The target is the DUF385 domain-containing protein from Woeseia sp.

Target sequence: MDSHQIFFRMLNPLTRLVLKSPLHRLISSKILVLIFPGRVSGKIYSIPLSYLKSNDKELFCITDKEYMWWKNLKSCNSIQVLFEGKMHNANITVESENINLIGDRLKAMCLHDKAHAYFAEVGFKDKMPIEEDIVASASRSVLLQLSIA

Starting binder sequence: MKRLTRRERAKILKKAIDLLAEGKPEEVEKLIEENPDDATDLLYLIFSYLVGATIDPESAKQLAMAQAGGIDPDDLDED

Co-folded model of the target and the binder:
């Protein structure tokens, strides 16, 4: 059984759980796949992430600092990104320290994609992200800025 | 609300991935239902694994396990 057949066969029985969780919105939202080499081994890793376009060539993603894989991106200037059905080369900037910048981007992401807000533990009041939650979540987050070549 | 520790999450994810490799997704569903406070996070990690496995199953497993455990998948001496 090849990888595509395994993927479809495994996802179908889990459908009930996915539909009960915010994950179904994440799967339905715009997802890119980051493809990058490990800093030590050179092994190729792939990870799906939600993204938001700033313009035609600028995107950003936000991930949890606890998921340490992002450290492999700090040694990269360029990576491969699969999005909108095509493989692209992109320049990448990793921002793990500027909490104000991370927070501004996180707020934009939460407004765009409520599933991301759930995973980031950001609540809403009067249809706006709660600022205290944004600050707390940004302190736990890493911003990945991508510039399509 | 009590959540799984990183170590517990990694162990459960490893079991889930092994069950998927054995063609037993129904047992994965059961395993997730036994851990309801972590169900959404576990489903995300499994989804991430399945996407990566279409490219390289070994690297996808390493990355998913590392995410669950809060370690760098490319760190030679962790765990």
């Amino acid at each position: 059984m090849d990888s595509h057949q395994i993927f479809f066969r495994m996802l179908n029985p889990l459908t009930r759980l996915v539909l009960k969780s915010p994950l179904h919105r994440l799967i339905s939202s715009k997802i890119l796949v980051l493809i990058f080499p490990g800093r030590v081994s050179g092994k190729i890793y792939s990870i799906p992430l939600s993204y938001l376009k700033s313009n035609d060539k600028e995107l950003f993603c936000i991930t949890d600092k606890e998921y340490m894989w992002w450290k492999n991106l700090k040694s990269c200037n360029s990576i491969q990104v699969l999005f909108e059905g095509k493989m692209h080369n992109a320049n990448i900037t990793v921002e793990s320290e500027n909490i104000n910048l991370i927070g501004d981007r996180l707020k934009a992401m939460c407004l765009h994609d409520k599933a991301h807000a759930y995973f980031a533990e950001v609540g809403f009041k009067d249809k706006m992200p709660i600022e205290e939650d944004i600050v707390a979540s940004a302190s736990r987050s890493v911003l990945l800025q991508l510039s399509i070549a | 609300m009590k959540r799984l520790t990183r170590r517990e999450r990694a162990k459960i994810l490893k079991k889930a991935i092994d069950l998927l490799a054995e063609g037993k997704p129904e047992e994965v569903e059961k395993l997730i239902e036994e851990n309801p406070d972590d169900a959404t996070d576990l489903l995300y990690l499994i989804f991430s694994y399945l996407v990566g496995a279409t490219i390289d199953p070994e690297s996808a497993k390493q990355l998913a396990m590392a995410q669950a455990g809060g370690i760098d998948p490319d760190d030679l001496d962790e765990d």

Every structure and binding outcome described here is a computational prediction rather than a measurement.

## Proline in helix 1

Does R9P turn the starting design into a better or a worse binder?

A worse one, by prediction. Binder R9 forms a salt bridge with target E66, and the variant has no reliable pose. Proline removes the positive charge and tends to disrupt helices, so either effect could be responsible. The starting design remains the incumbent, the best design so far.

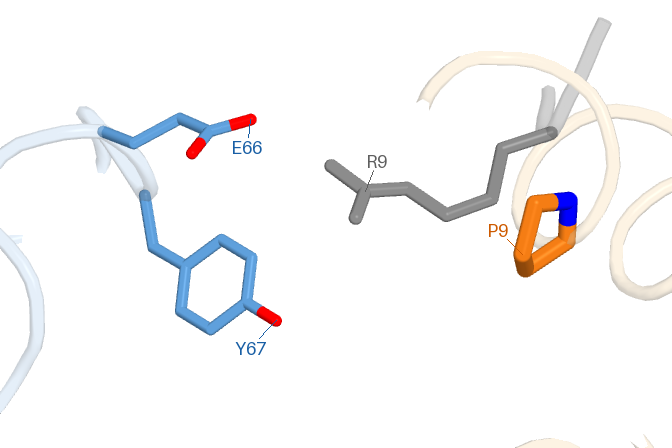
R9P near target E66 and Y67, overlaid on the earlier pose, with the old side chain gray, the new one orange and target residues blue. The close-ups each come from a single predicted structure, whose polar contacts are dashed; the text goes by what most predictions agree on, which may be fewer bonds.

## Four charged positions

Is the R6N/E29M/E33F/D72Q variant worse at binding than the incumbent?

Yes, it is predicted to be worse and is set aside. Each replacement neutralizes a salt bridge partner: binder R6 pairs with target E66, binder E29 and E33 with target R16, and binder D72 with target R39. No dependable pose emerges. The lost charge pairing is a plausible cause, though no single replacement can be blamed.

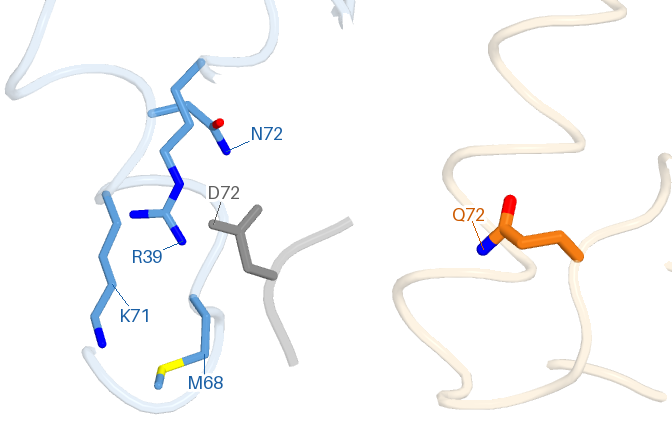
D72Q overlaid on the earlier pose, with target R39, M68, K71 and N72.

## Helix 1 and a loop glycine

Is binding to the target enhanced by L20M/G70S?

No, predicted binding is diminished, and the incumbent stays. Binder L20 rests against target M10, while binder G70, in a loop, only grazes target E66 and M68. Methionine is more flexible than leucine, and serine permits fewer backbone shapes than glycine, but the variant's placement is too uncertain to show whether either matters.

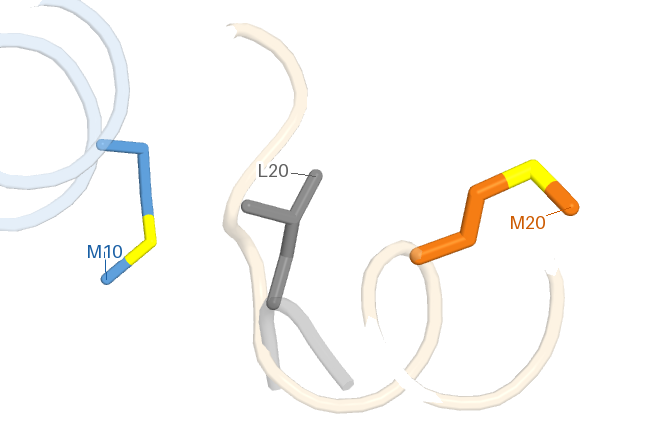
L20M overlaid on the earlier pose, with target M10.

## Isoleucine in helix 4

Would S59I make this a better or a worse binder?

A worse binder is predicted, so S59 stays. This binder serine hydrogen-bonds to the backbone of target I44 and lies against target Y45. With isoleucine there is no trustworthy pose. The larger, branched side chain cannot make that bond and may crowd the target strand.

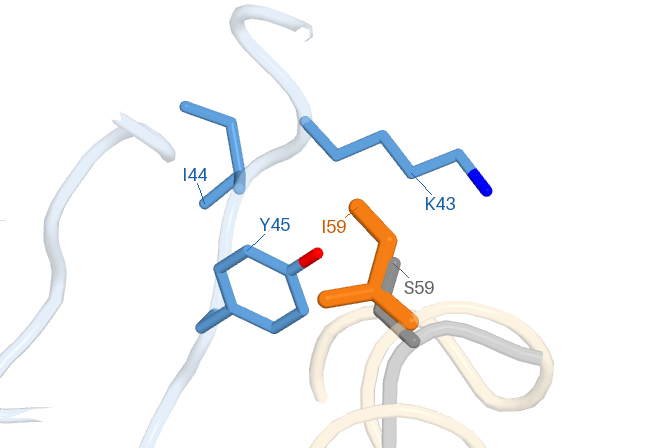
S59I overlaid on the earlier pose, with target K43, I44 and Y45.

## Positions 45 and 59

Does L45F/S59A bind worse than the incumbent?

No, it is predicted to bind better and becomes the incumbent. In binder helix 3, L45 has no consistent contact, whereas F45 reaches target Y67, pairing two aromatic side chains. Binder A59 gives up serine's hydrogen bond but fits against target K43 and Y45, and binder P73 gains a backbone hydrogen bond to that tyrosine. Neither replacement is isolated, but the result suggests that small size matters more at 59 than a hydroxyl.

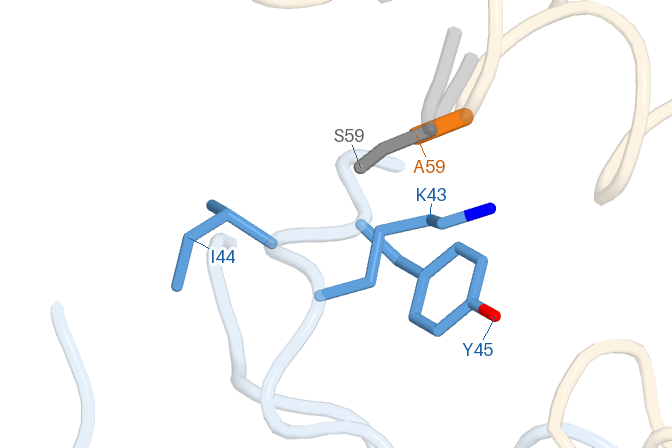
S59A with target K43, I44 and Y45.

## Two positions in helix 2

Does E29Q/I32V enhance binding?

No, predicted binding is greatly diminished, and the pair is not kept. In this incumbent, binder E29 touches target L17 and binder I32 has no persistent contact. The variant cannot be placed with confidence, and these sparse contacts do not explain so large a drop.

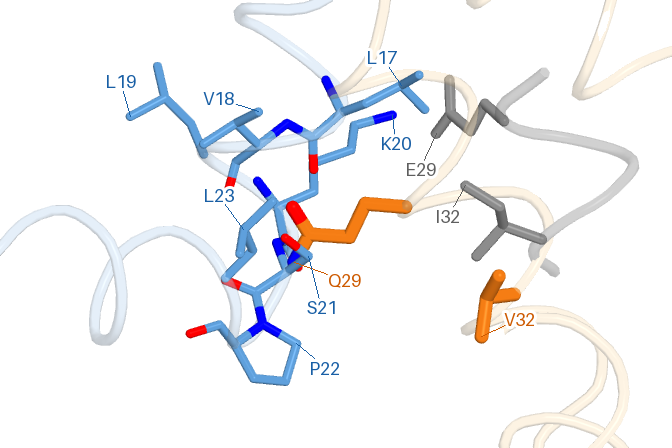
E29Q/I32V overlaid on the earlier pose, with the target stretch from L17 to L23.

## Positions 3, 47, 59 and 72

Is the binder better or worse with R3E/F47L/A59Q/D72E?

Far worse, the prediction says, with no reliable pose, so the incumbent holds. Binder R3 only brushes target E121, but binder F47 sits against hydrophobic target I27, I31 and P48, which leucine may cover less well. Glutamine adds bulk at binder 59, and glutamate at binder 72 keeps the charge that pairs with target R39 but lengthens its reach. Their individual effects cannot be separated.

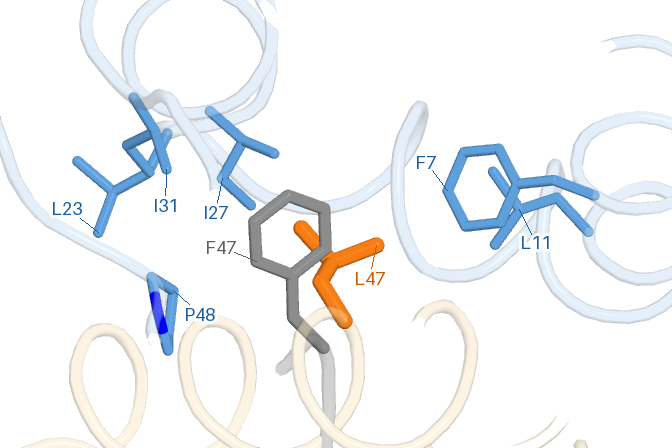
F47L with target F7, L11, L23, I27, I31 and P48.

## Phenylalanine in helix 3

Is the I55F variant worse at binding than the incumbent?

No, it is better in the model and is carried forward. Binder I55 touches only target I35, while F55 spreads across target V33, I35 and S46. The broad ring probably covers this largely hydrophobic strand surface more fully. Elsewhere, binder E33 gains a salt bridge with target R16 and binder L50 meets target M10, while binder D74 stops packing against target V40.

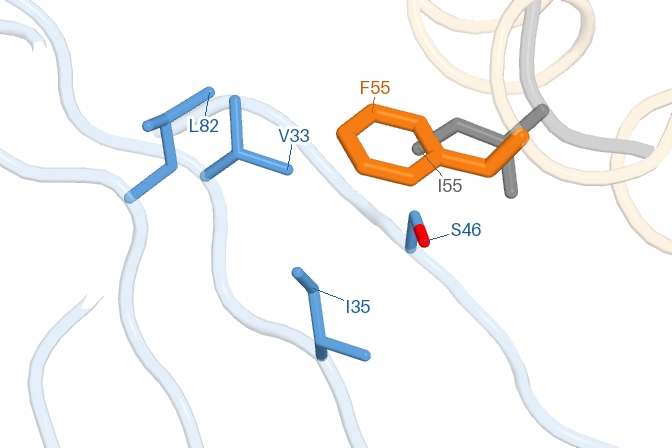
I55F with target V33, I35, S46 and L82.

## Helix 4 and the tail

Is binding enhanced by Q62R/L76Y?

Yes, predicted binding is enhanced, making this the new incumbent. Binder Q62 hydrogen-bonds to target K43 and Y45, whereas R62 lies against that tyrosine. In the binder's tail, L76 touches target V40, but Y76 finds no lasting partner. Arginine can interact favorably with an aromatic ring, yet these contacts do not clearly explain the gain.

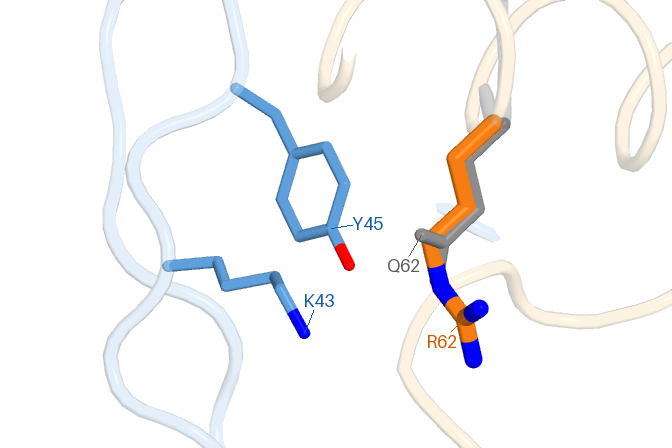
Q62R with target K43 and Y45.

## Lysine in a loop

Does G23K make a better or a worse binder?

Neither; predicted binding stays comparable, and the incumbent keeps G23. Neither glycine nor lysine at this binder position engages the target consistently, which may be why the change is tolerated. Binder F47 loses contact with target I27 at no evident cost.

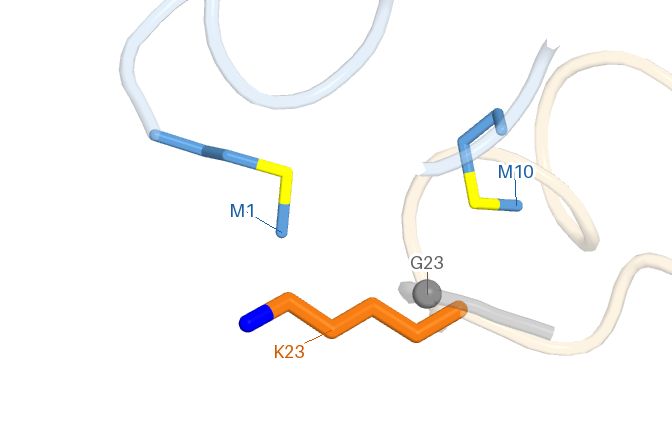
G23K with target M1 and M10.

## Two aspartates in the tail

Is D72I/D75F worse at binding than the incumbent?

Yes, it is predicted to be far worse and is dropped. Binder D72 makes a salt bridge with target R39 and a hydrogen bond with target N72, while binder D75 lightly touches the same arginine. No credible pose is found. Hydrophobic side chains probably suit this charged, polar site poorly.

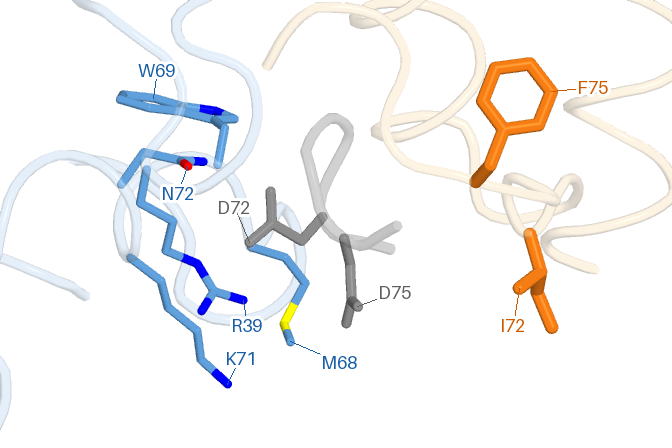
D72I/D75F overlaid on the earlier pose, with target R39, M68, W69, K71 and N72.

## Asparagine in helix 3

Is binding to the target enhanced by F55N?

No, modelled binding is sharply diminished, so F55 stays. The binder's ring covers target V33, I35 and S46, but N55 holds no stable contact. Binder D74 regains packing against target V40, which does not compensate. This lone replacement supports the inference that the patch needs a large nonpolar partner.

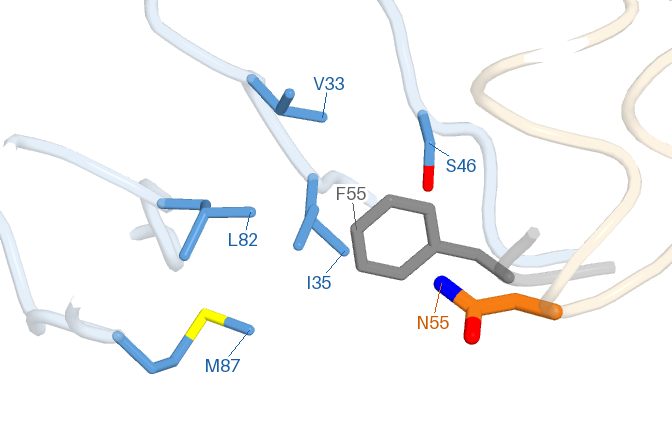
F55N with target V33, I35, S46, L82 and M87.

## Positions 45 and 56

Would F45H/D56N leave the binder better or worse?

Much worse, by prediction, and the incumbent is unchanged. Binder F45 leans on target Y67, and binder D56, in a loop, scarcely reaches target I44. The variant's pose is unresolved. The smaller, more polar histidine may partner the tyrosine less well, though the lost aspartate charge could also contribute.

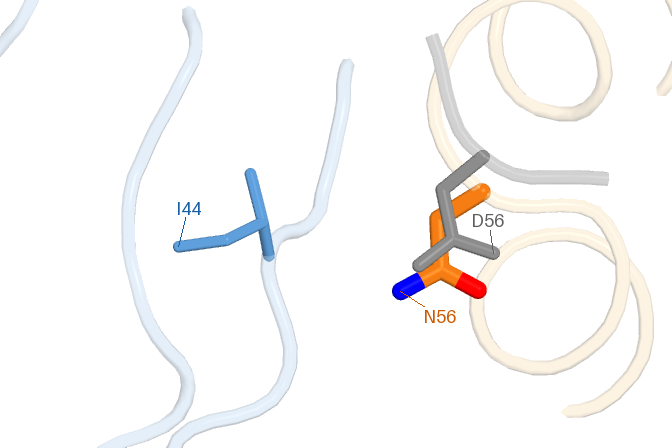
D56N with target I44.

## Isoleucine in helix 1

Does the L13I variant bind worse than the incumbent?

No, it is predicted to bind better and takes over. Neither side chain at binder 13 has a sustained target contact. Elsewhere, binder I46 meets target L14 and binder T54 meets target M10, while binder F47 loses target I27. The benefit may be indirect, through a shift in how the binder's helices pack.

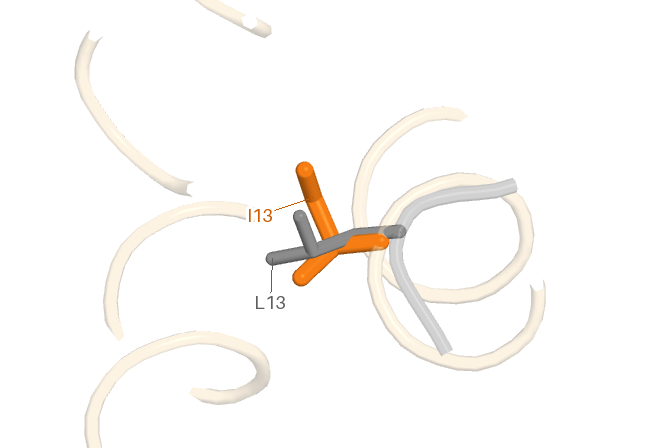
L13I, with no target residue near enough to draw.

## Positions 33 and 55

Does E33R/F55L enhance binding?

No, computed binding is greatly diminished, and both replacements are discarded. Binder E33 pairs with target R16 and touches target L17, so arginine could turn attraction into repulsion. Leucine at binder 55 removes the ring covering target V33, I35 and S46. Either could hurt, and there is no dependable pose to distinguish them.

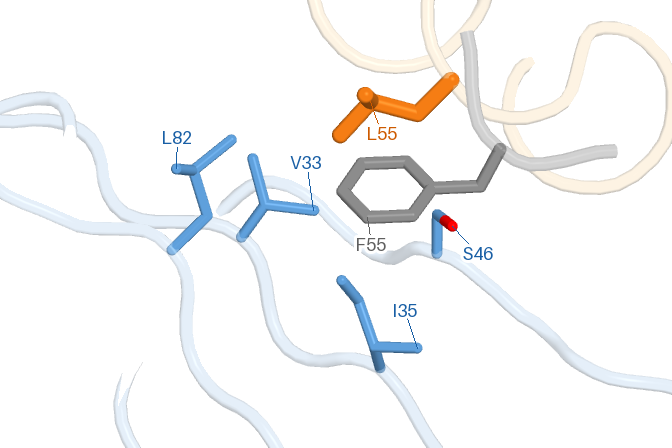
F55L with target V33, I35, S46 and L82.

## Positions 29, 44, 67 and 74

Does E29R/Y44F/Q67W/D74E give a better or a worse binder?

A far worse one is predicted, so the incumbent remains. The binder adopts a different pose, in which its R29, F44 and E74 have no consistent contacts. Gone are the salt bridge from binder E29 to target R16, the packing of binder Y44 on target L23, and the hydrogen bonds from binder D74 to target R39, V40, S41 and Y45. Binder Q67 hydrogen-bonds to target W69, but its tryptophan replacement lies against target A115 and F119 instead. Losing these polar anchors may explain the shift.

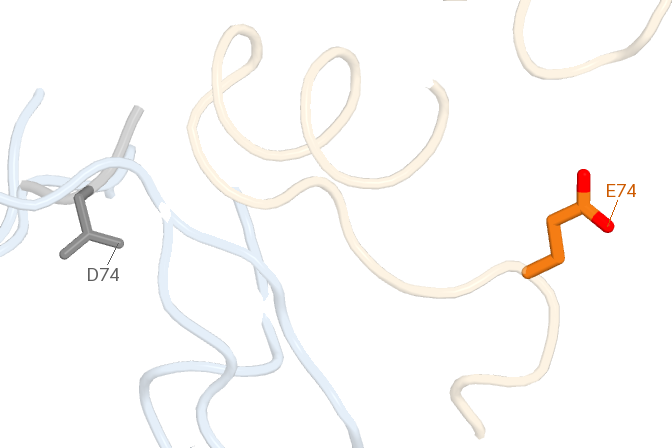
D74E, with the old binder overlaid on the new pose and no target residue near enough to draw.

## Helix 2, helix 4 and the tail

Is E29Q/I32V/M65V/D77E worse at binding than the incumbent?

No, it is predicted to be better and becomes the incumbent. None of the new side chains holds a target contact. Binder 29 and 32 leave target L17, binder 29 and 33 lose their salt bridges with target R16, and binder L43 leaves target V18 and L23. Binder Y44 gains target Y67, but the contacts do not readily explain the improvement. E29Q/I32V fared far worse in an earlier design, so its effect appears to depend on the surrounding sequence.

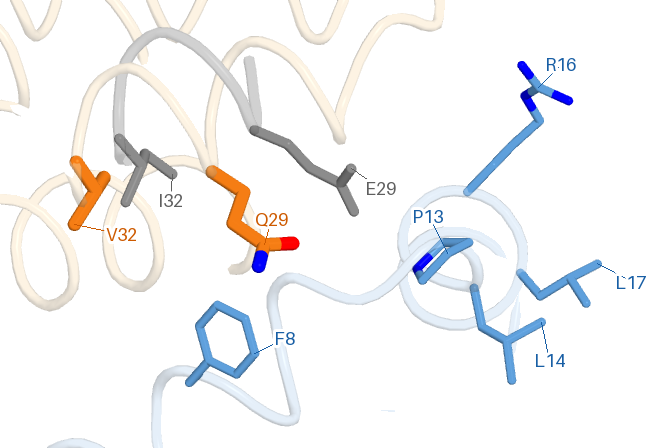
E29Q/I32V with target F8, P13, L14, R16 and L17.

## Two positions in helix 3

Is binding enhanced by T40N/L43H?

No, predicted binding falls steeply, and the incumbent stands. Binder T40 nestles against target Y118 and F119, while binder L43 now has no regular contact. The variant lacks a reliable pose. Asparagine may suit those rings less well, or histidine may disturb the binder's own packing.

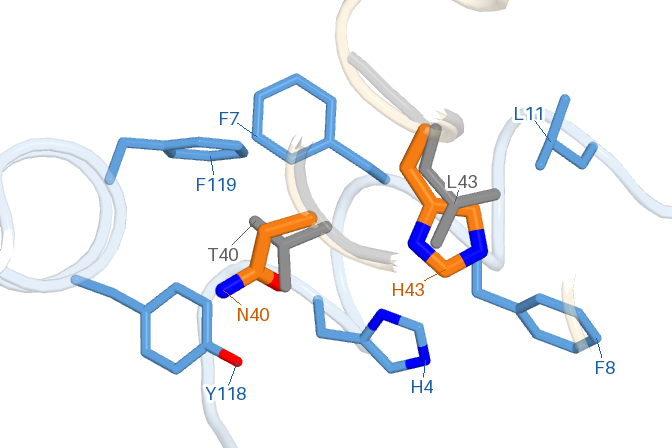
T40N/L43H overlaid on the earlier pose, with target H4, F7, F8, L11, Y118 and F119.

## What the target wants

The best design carries L13I/E29Q/I32V/L45F/I55F/S59A/Q62R/M65V/L76Y/D77E. It is predicted to bind far better than the start, with a confidently modelled interface.

Final binder sequence: MKRLTRRERAKIIKKAIDLLAEGKPEEVQKLVEENPDDATDLLYFIFSYLVGATFDPEAAKRLAVAQAGGIDPDDYEED

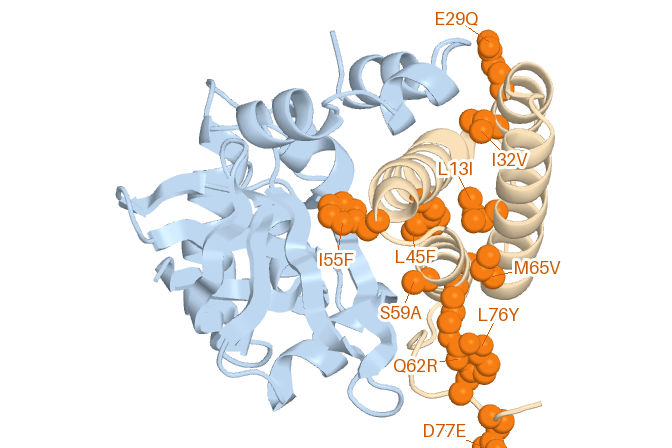
The final complex, with the target pale blue, the binder pale orange and side chains that differ from the start as orange spheres.

The predictions favor a nonpolar, aromatic face on binder helix 3. The clearest evidence is for F55 over target V33, I35 and S46. Binder Y44 and F45 meet target Y67, binder F47, S48 and V51 meet target P48, and binder T40 meets target Y118 and F119. In helix 4, they favor a small residue at 59, with R62 and L63 against target Y45 and Q67 hydrogen-bonded to target W69.

They also favor keeping the charged anchors: binder R6 and R9 for target E66, binder D72 and D75 for target R39, and binder D74 for the backbone of target R39 to S41. Most of these are tested only in combined replacements. The salt bridges to target R16 appear dispensable in the final design.

The predictions disfavor proline at binder 9, a small polar residue at 55, bulk at 59, and hydrophobic side chains in place of the tail aspartates 72 and 75.